# Antibody Fv variants against a RelE/ParE family toxin

The target is a type II toxin-antitoxin system RelE/ParE family toxin from Bacteroidota, possibly a single domain of it.

Target (residues unprefixed): MEKVVKKVIYSSKFFNDLQTIYLYGYEALGSTIADIFQEKILHLTYGLSYQSYLYPECRHLATKTQIYRNIILDDYLIIYRIKSTKIKVLRVLHGSRKIKTIKAVKKIKTK

Starting Fv (heavy chain H:, light chain L:, each numbered sequentially): VH: QVQLQQSDAELVKPGASVKISCKASGYDFIFKRLHWVKQKPEQGLEWIGYIWPFFDQIKYNEKFKGKATLTADKSSSTAYMQLNSLTSEDSAVYFCKMLSYDYWGQGTTLTVSS VL: DIVMTQSQKFMSTSLGNRVSVTCKASQNIGNAVAWFQQKPGQSPKTLIYSTSTRQSGVPDRFTGSGSGTDFTLTINNVQSEDLAEYFCQQDYPYPLTFGGGTKLEIK

A model of the two together, with the target as the first chain:
Amino acid sequence: MEKVVKKVIYSSKFFNDLQTIYLYGYEALGSTIADIFQEKILHLTYGLSYQSYLYPECRHLATKTQIYRNIILDDYLIIYRIKSTKIKVLRVLHGSRKIKTIKAVKKIKTK
Amino acid sequence: QVQLQQSDAELVKPGASVKISCKASGYDFIFKRLHWVKQKPEQGLEWIGYIWPFFDQIKYNEKFKGKATLTADKSSSTAYMQLNSLTSEDSAVYFCKMLSYDYWGQGTTLTVSS
Amino acid sequence: DIVMTQSQKFMSTSLGNRVSVTCKASQNIGNAVAWFQQKPGQSPKTLIYSTSTRQSGVPDRFTGSGSGTDFTLTINNVQSEDLAEYFCQQDYPYPLTFGGGTKLEIK
Repeated sequence: MEKVVKKVIYSSKFFNDLQTIYLYGYEALGSTIADIFQEKILHLTYGLSYQSYLYPECRHLATKTQIYRNIILDDYLIIYRIKSTKIKVLRVLHGSRKIKTIKAVKKIKTK
Repeated sequence: QVQLQQSDAELVKPGASVKISCKASGYDFIFKRLHWVKQKPEQGLEWIGYIWPFFDQIKYNEKFKGKATLTADKSSSTAYMQLNSLTSEDSAVYFCKMLSYDYWGQGTTLTVSS
Repeated sequence: DIVMTQSQKFMSTSLGNRVSVTCKASQNIGNAVAWFQQKPGQSPKTLIYSTSTRQSGVPDRFTGSGSGTDFTLTINNVQSEDLAEYFCQQDYPYPLTFGGGTKLEIK
């Protein structure tokens, strides 16, 4: 049986989150460190195409089929959603982010 | 292993344009900012700008706006730098590179000769 | 634009010695400094970034130090293959700028 590979897509909110994180790292530590961290985030999310079930369910987004999952990278939570043919990367949030913000992720629509 | 392979040396006349390529292999091209650097023996190294294919974003050093145009072809993992209105001041070795890792292209020598 | 100054353009040393290459920024850049080695006829090679973090594969005889405006690349136990030009670069803020270089000769 061939291994099923899903297409990874990214929300506009994830893009905005990523830019905020980059600017923080850029101003605090310089371009090299900011690039390294941003590349880690992108590399991890791109790998979800073949390892989306590797990471645990997001505790604040429980469902019967456990489709909302998260990657923890340092102090950041990368939240994604699994569908039959696609993986959508929804947000990258600092771990101090309010639970209300995490729960609002369910409102992010698939195009 | 990551490699950045640049196009061959160019000999061109003043006023012409040239397009230098930088082909990436062994990494995910779209995730990385690809920087361009100019090197002249007496004037050292100058940063031209970067292109970031993931978000189609470009940043230029103000000194090179209008002189350089950065583009990328995601399907071929190739970045391009076009240099316009060439003068003898544009004669240099041009490198593509990534900041986060020790990946530099081999350099492309541009000679602008009347 | 931030000016990165390497006051010594040439340095000469003997095998096994310690040398220090210095770099001065025109304003405080925190720890946002990288160091490159360029051997004759070759592309530059990253040695150090973020002031003191060695790039993978770089020998531990290369060390970086400093902060703010004054930065140093130290080469301990100089080897014959260390014949090269050394550049500093600031990587905050844009535009990125380089020092003028320091050529190391081994006698």

All structures and effects described here are computational predictions, and no binding has been measured.

## Variant 1: H:F31A and H:L99I

With H:F31A and H:L99I, computed binding stays about level, and the starting design remains the template, the best design so far. In CDR-H1, H:F31 lies against L42 and Y46, whereas alanine reaches only L42. In CDR-H3, isoleucine shifts the contact of H:99 from S31 to T32. Both positions appear to tolerate another nonpolar side chain.

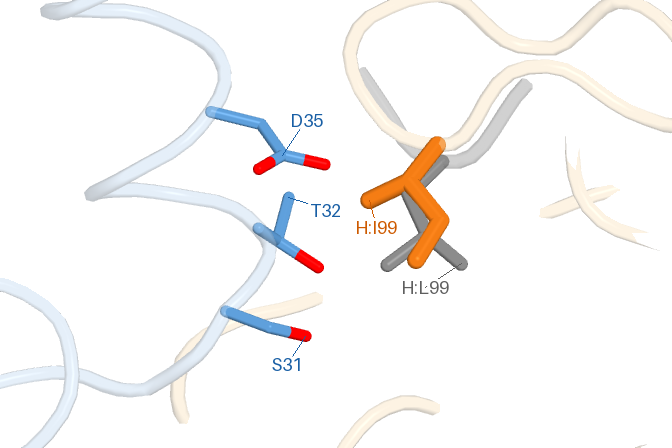
H:L99I beside S31, T32 and D35, with the old side chain gray, the new one orange and target residues blue. Each close-up shows one of several predicted models, with close polar atoms joined by dashes; the description keeps to bonds found in a majority of the models.

## Variant 2: H:S100R and L:D91H

Combining H:S100R with L:D91H sends computed binding sharply down, so neither is kept. In the template, H:S100 touches I36 and hydrogen-bonds to E39, while L:D91 in CDR-L3 hydrogen-bonds to S31 and T32. The variant cannot be placed reliably on the target. Both replacements are bulkier and could crowd these sites, but no new contacts are available to test that idea.

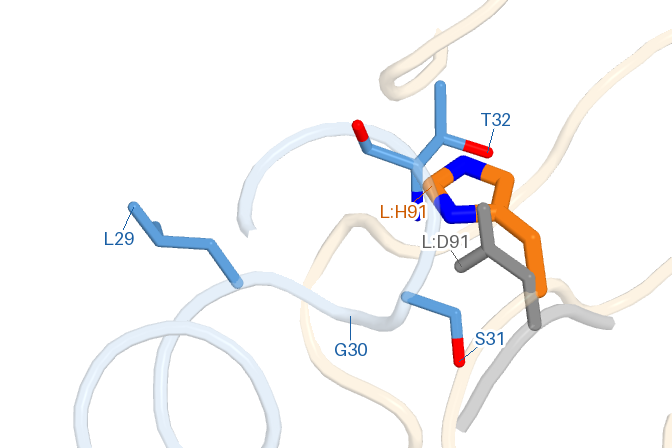
L:D91H near L29, G30, S31 and T32, with the variant superimposed on the template's pose.

## Variant 3: H:L99V and L:P93R

H:L99V and L:P93R leave computed binding essentially unchanged and are not adopted. The shorter valine gives up packing on S31 and only grazes T32 and D35. In CDR-L3, arginine rests on Y26 and E27, where proline hardly reached Y26. Its neighbors L:D91 and L:Y92 lose some packing, so gains and losses may cancel.

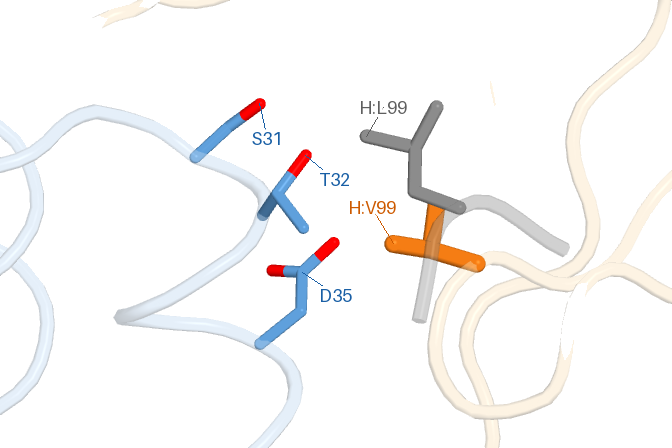
H:L99V with target residues S31, T32 and D35.

## Variant 4: H:F54T and L:Y94L

Computed binding goes down with H:F54T and L:Y94L, and the template stands. In CDR-H2, threonine retains the phenylalanine's contacts with Y10 and L42. Leucine at L:94, however, loses the tyrosine's hydrogen bond to Y22 and its packing and backbone hydrogen bond with Y26. That loss is the likelier cause, although the changes are not tested separately.

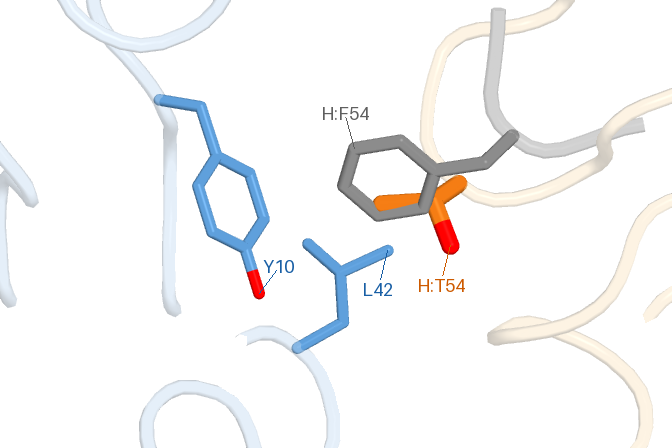
H:F54T alongside Y10 and L42.

## Variant 5: H:R33V and L:Y49W

The pair H:R33V and L:Y49W brings computed binding down and is discarded. H:R33 packs against Y22, forms a salt bridge with D35 and hydrogen-bonds to Q38. Valine merely touches D35, which gains a hydrogen bond from H:H35. Framework residue L:Y49 covers T32, I33 and I36, but tryptophan keeps only I33, and L:S50 loses its own contact there. The larger ring may fit this helical surface less well, though either change could be responsible.

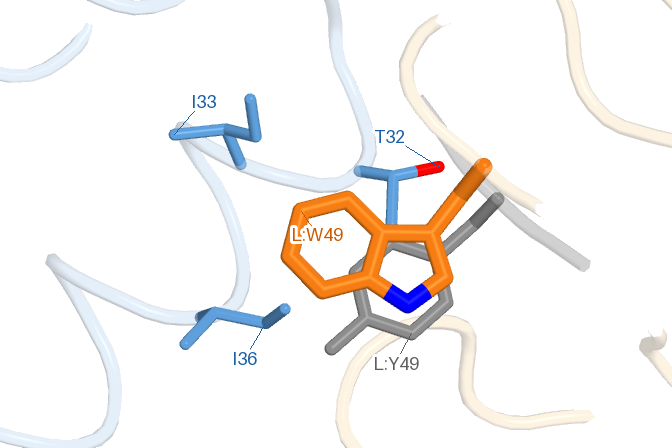
L:Y49W and target residues T32, I33 and I36.

## Variant 6: H:F31Y and H:R33S

For H:F31Y with H:R33S, computed binding holds steady, and the template is retained. Tyrosine preserves the aromatic packing on L42 and Y46. Serine replaces the salt bridge to D35 with a hydrogen bond, while H:W52 picks up Y22 and D35 and H:F55 picks up Q38. These neighboring rings may compensate for the arginine, which seems dispensable in this setting.

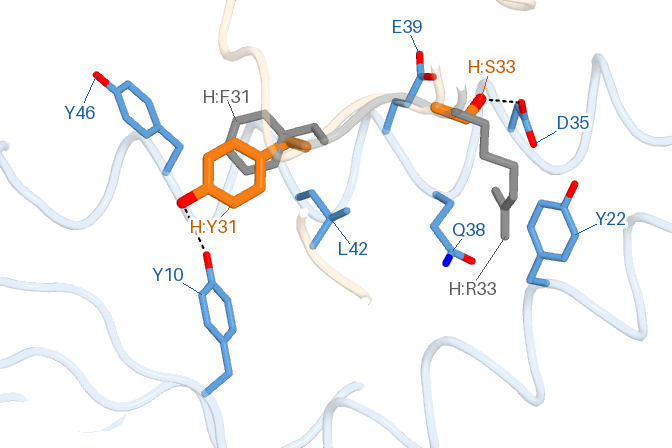
H:F31Y and H:R33S among Y10, Y22, D35, Q38, E39, L42 and Y46.

## Variant 7: H:F55N and L:G30Q

With H:F55N and L:G30Q, computed binding goes up, and this variant becomes the template. Asparagine in CDR-H2 abandons the phenylalanine's packing on F15 and L18 and finds no lasting partner. Glutamine in CDR-L1 just reaches E27 and A28, where glycine had no stable contact. These contacts do not explain the gain, and neither change can be credited alone.

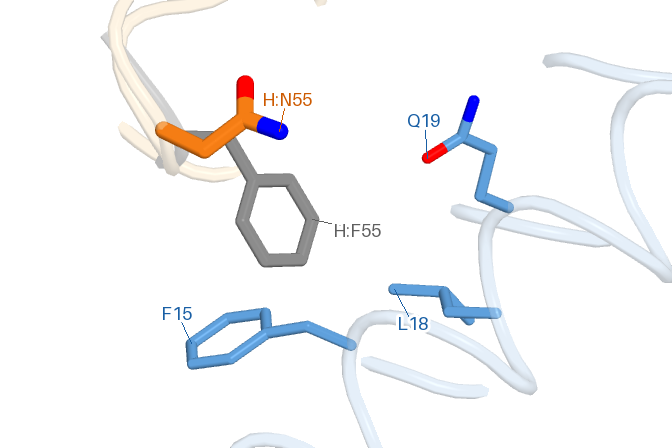
H:F55N in the vicinity of F15, L18 and Q19.

## Variant 8: H:D28S and H:R33G

H:D28S together with H:R33G drives computed binding far down, and both are dropped. Aspartate at H:28 only skims target residue H43, whereas serine packs against Y46. Glycine forfeits the arginine's contacts with Y22, D35 and Q38, and a new hydrogen bond from H:H35 to D35 does not rescue the design. Since serine was tolerated at H:33, the cost may come from having no side chain there at all, or from added loop flexibility.

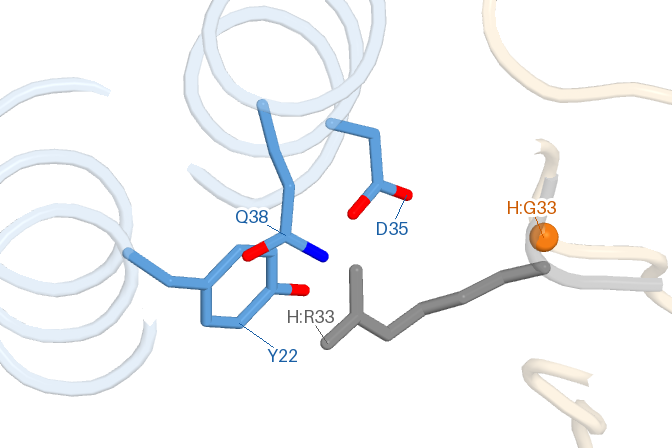
H:R33G with Y22, D35 and Q38.

## Variant 9: H:Y27R and H:L99N

Computed binding is much the same after H:Y27R and H:L99N, so neither is carried forward. Arginine in CDR-H1 packs against and hydrogen-bonds to Y46, where tyrosine had no persistent contact. Leucine at H:99 touches S31, T32 and D35 in this template; asparagine loses S31 but adds a hydrogen bond to D35. The new polar bonds may only repay the cost of displacing water.

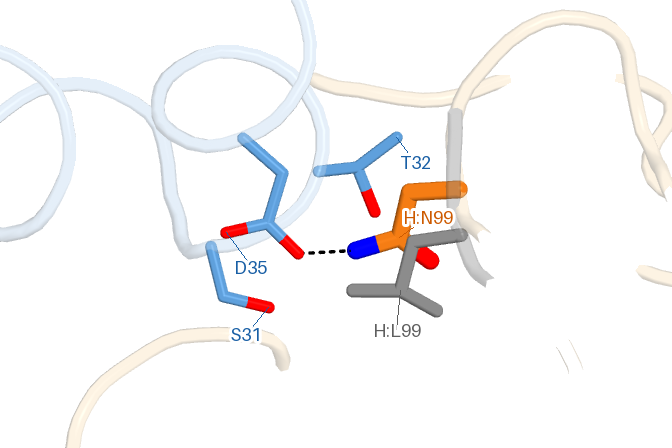
H:L99N next to S31, T32 and D35.

## Variant 10: L:A32N and L:D91G

When L:A32N accompanies L:D91G, computed binding goes down, and the template is unchanged. Alanine in CDR-L1 only brushes L29 and G30, while asparagine packs on G30 and hydrogen-bonds to its backbone. Glycine at L:91 loses the hydrogen bonds to S31 and T32, and L:Y49 and L:S50 lose I36 and I33, respectively. An aspartate is well suited to accepting bonds from the hydroxyls and backbone amides at the start of this helix, so its removal plausibly contributes.

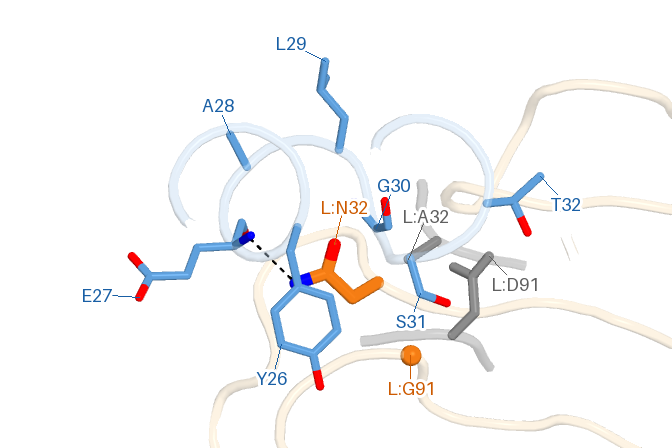
L:D91G and L:A32N along the target stretch from Y26 to T32.

## Variant 11: H:S100A and L:I29V

H:S100A and L:I29V move computed binding up, and both enter the template. Alanine trades the serine's hydrogen bond to E39 for packing on I36, suggesting that a small nonpolar group suits this spot. Neither isoleucine nor valine at L:29 has a sustained target contact, but an indirect effect through CDR-L1 is possible. L:D91 also rearranges, bonding to the backbone of S31 in place of that of T32.

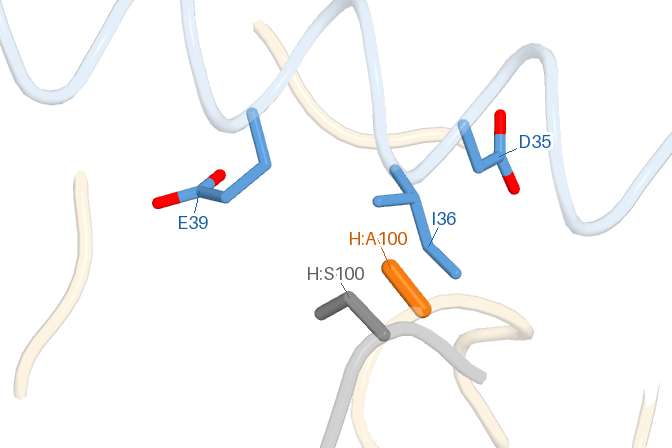
H:S100A with D35, I36 and E39.

## Variant 12: H:K32Y and L:A32N

Introducing H:K32Y and L:A32N takes computed binding down, and the variant is set aside. Tyrosine still packs against E39, but a neutral hydrogen bond replaces the lysine's salt bridge. Asparagine, like alanine, makes only marginal contact with L29 and G30. The lost charge pairing is a reasonable explanation, although L:A32N may carry its own cost.

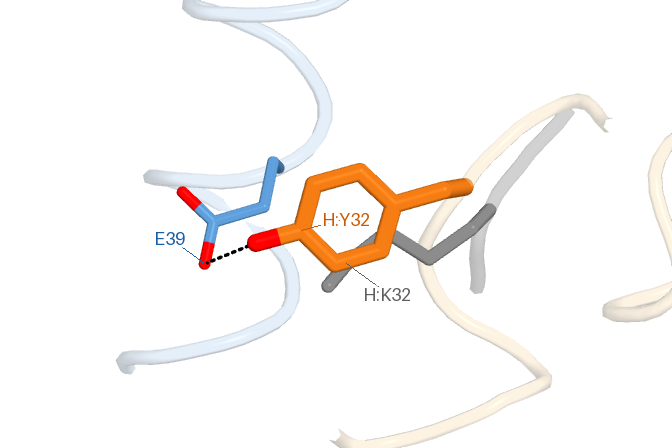
H:K32Y beside E39, with the template binder superimposed on the variant's pose.

## Variant 13: L:A32N and L:P93E

With L:A32N and L:P93E, computed binding goes steeply down, and neither is retained. Asparagine turns alanine's light touch into packing and a hydrogen bond with G30, and L:93 gains a backbone hydrogen bond to Y26. However, L:Y92 no longer rests on Y26 and E27, and L:D91 loses a backbone bond to S31. Because arginine was tolerated at L:93, repulsion between the new glutamate and E27 is more plausible than a need for proline.

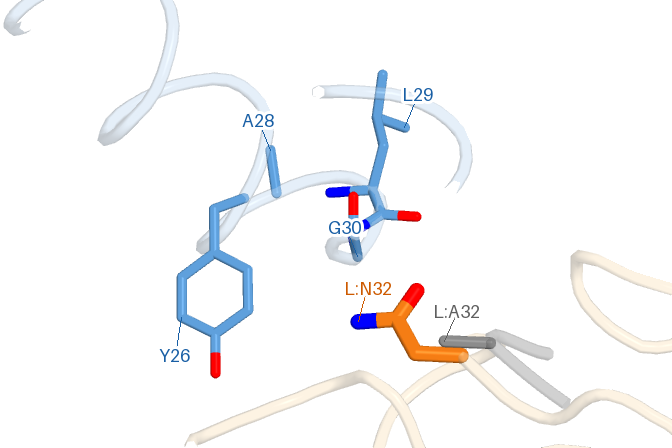
L:A32N near Y26, A28, L29 and G30.

## Variant 14: H:L99R and L:Y94S

A large drop in computed binding follows H:L99R and L:Y94S, leaving the template in place. Arginine loses the leucine's packing on S31, T32 and D35 and forms no salt bridge with D35, while H:A100 loses I36. It may be too long for a site that accepts isoleucine, valine and asparagine. Serine at L:94 keeps the backbone bond to Y26 but lacks the tyrosine's ring packing and its hydrogen bonds to Y22 and S31.

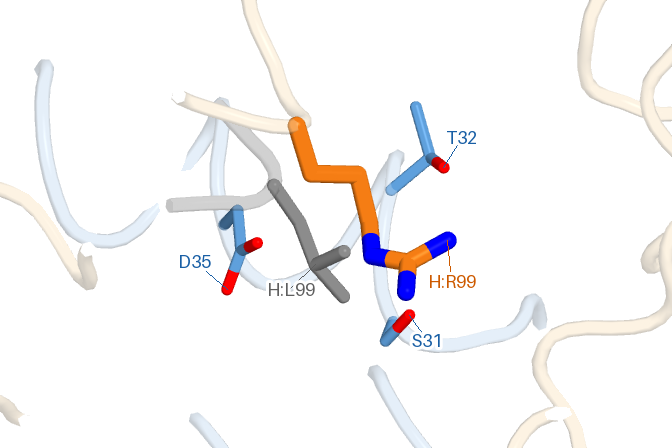
H:L99R facing S31, T32 and D35.

## Variant 15: H:F31A and L:D91G

H:F31A paired with L:D91G sends computed binding down, and the template is kept. Alanine still contacts L42, as phenylalanine does. Glycine retains its backbone hydrogen bonds to S31 but loses the aspartate's other bonds and packing with S31 and T32. As H:F31A was tolerated in variant 1, the missing carboxylate is the more probable cause.

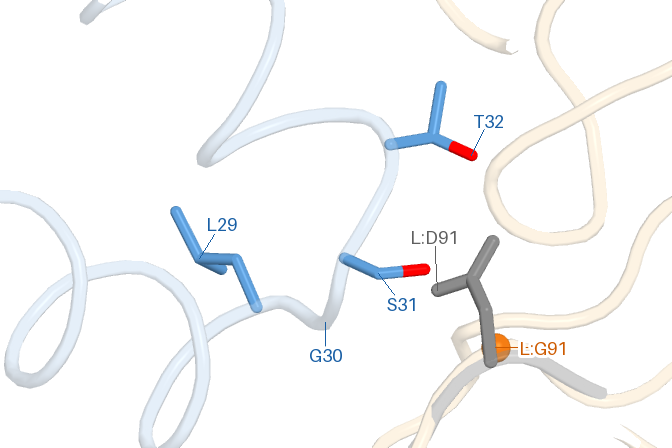
L:D91G with L29, G30, S31 and T32.

## Final design

The best design overall is variant 11, which carries H:F55N, H:S100A, L:I29V and L:G30Q. Its computed binding is far above that of the starting Fv, and its interface is predicted with moderate confidence.

Final Fv: VH: QVQLQQSDAELVKPGASVKISCKASGYDFIFKRLHWVKQKPEQGLEWIGYIWPFNDQIKYNEKFKGKATLTADKSSSTAYMQLNSLTSEDSAVYFCKMLAYDYWGQGTTLTVSS VL: DIVMTQSQKFMSTSLGNRVSVTCKASQNVQNAVAWFQQKPGQSPKTLIYSTSTRQSGVPDRFTGSGSGTDFTLTINNVQSEDLAEYFCQQDYPYPLTFGGGTKLEIK

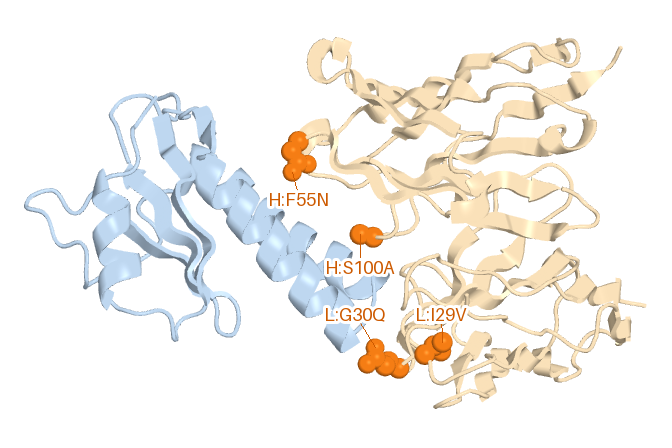
The final complex, with the target pale blue, the binder pale orange and side chains that differ from the start as orange spheres.

## What the predictions favor

Every variant combines changes, so preferences at single positions are inferences. The predictions favor a CDR-L3 that grips the Y22 to T32 stretch, with aspartate at L:91 bonding to S31 and T32, tyrosine at L:92 on Y26 and E27, and tyrosine at L:94 on Y22, Y26 and S31.

Along the following helix, they favor tyrosine at L:49 over T32, I33 and I36, a small nonpolar residue at H:100 against I36, and lysine at H:32 paired with E39. H:99 accepts medium-sized side chains, polar or not. H:33 can be arginine, reaching Y22 and Q38, or serine alongside H:F31Y. H:31 is permissive against L42, and H:55 needs no aromatic ring in the final design, where H:F54 covers F15.

The changes to avoid, all seen only in variants with lower computed binding, are arginine at H:99 or H:100, glycine or valine at H:33, tyrosine at H:32, asparagine at L:32, tryptophan at L:49, glutamate at L:93, and replacement of L:D91 or L:Y94.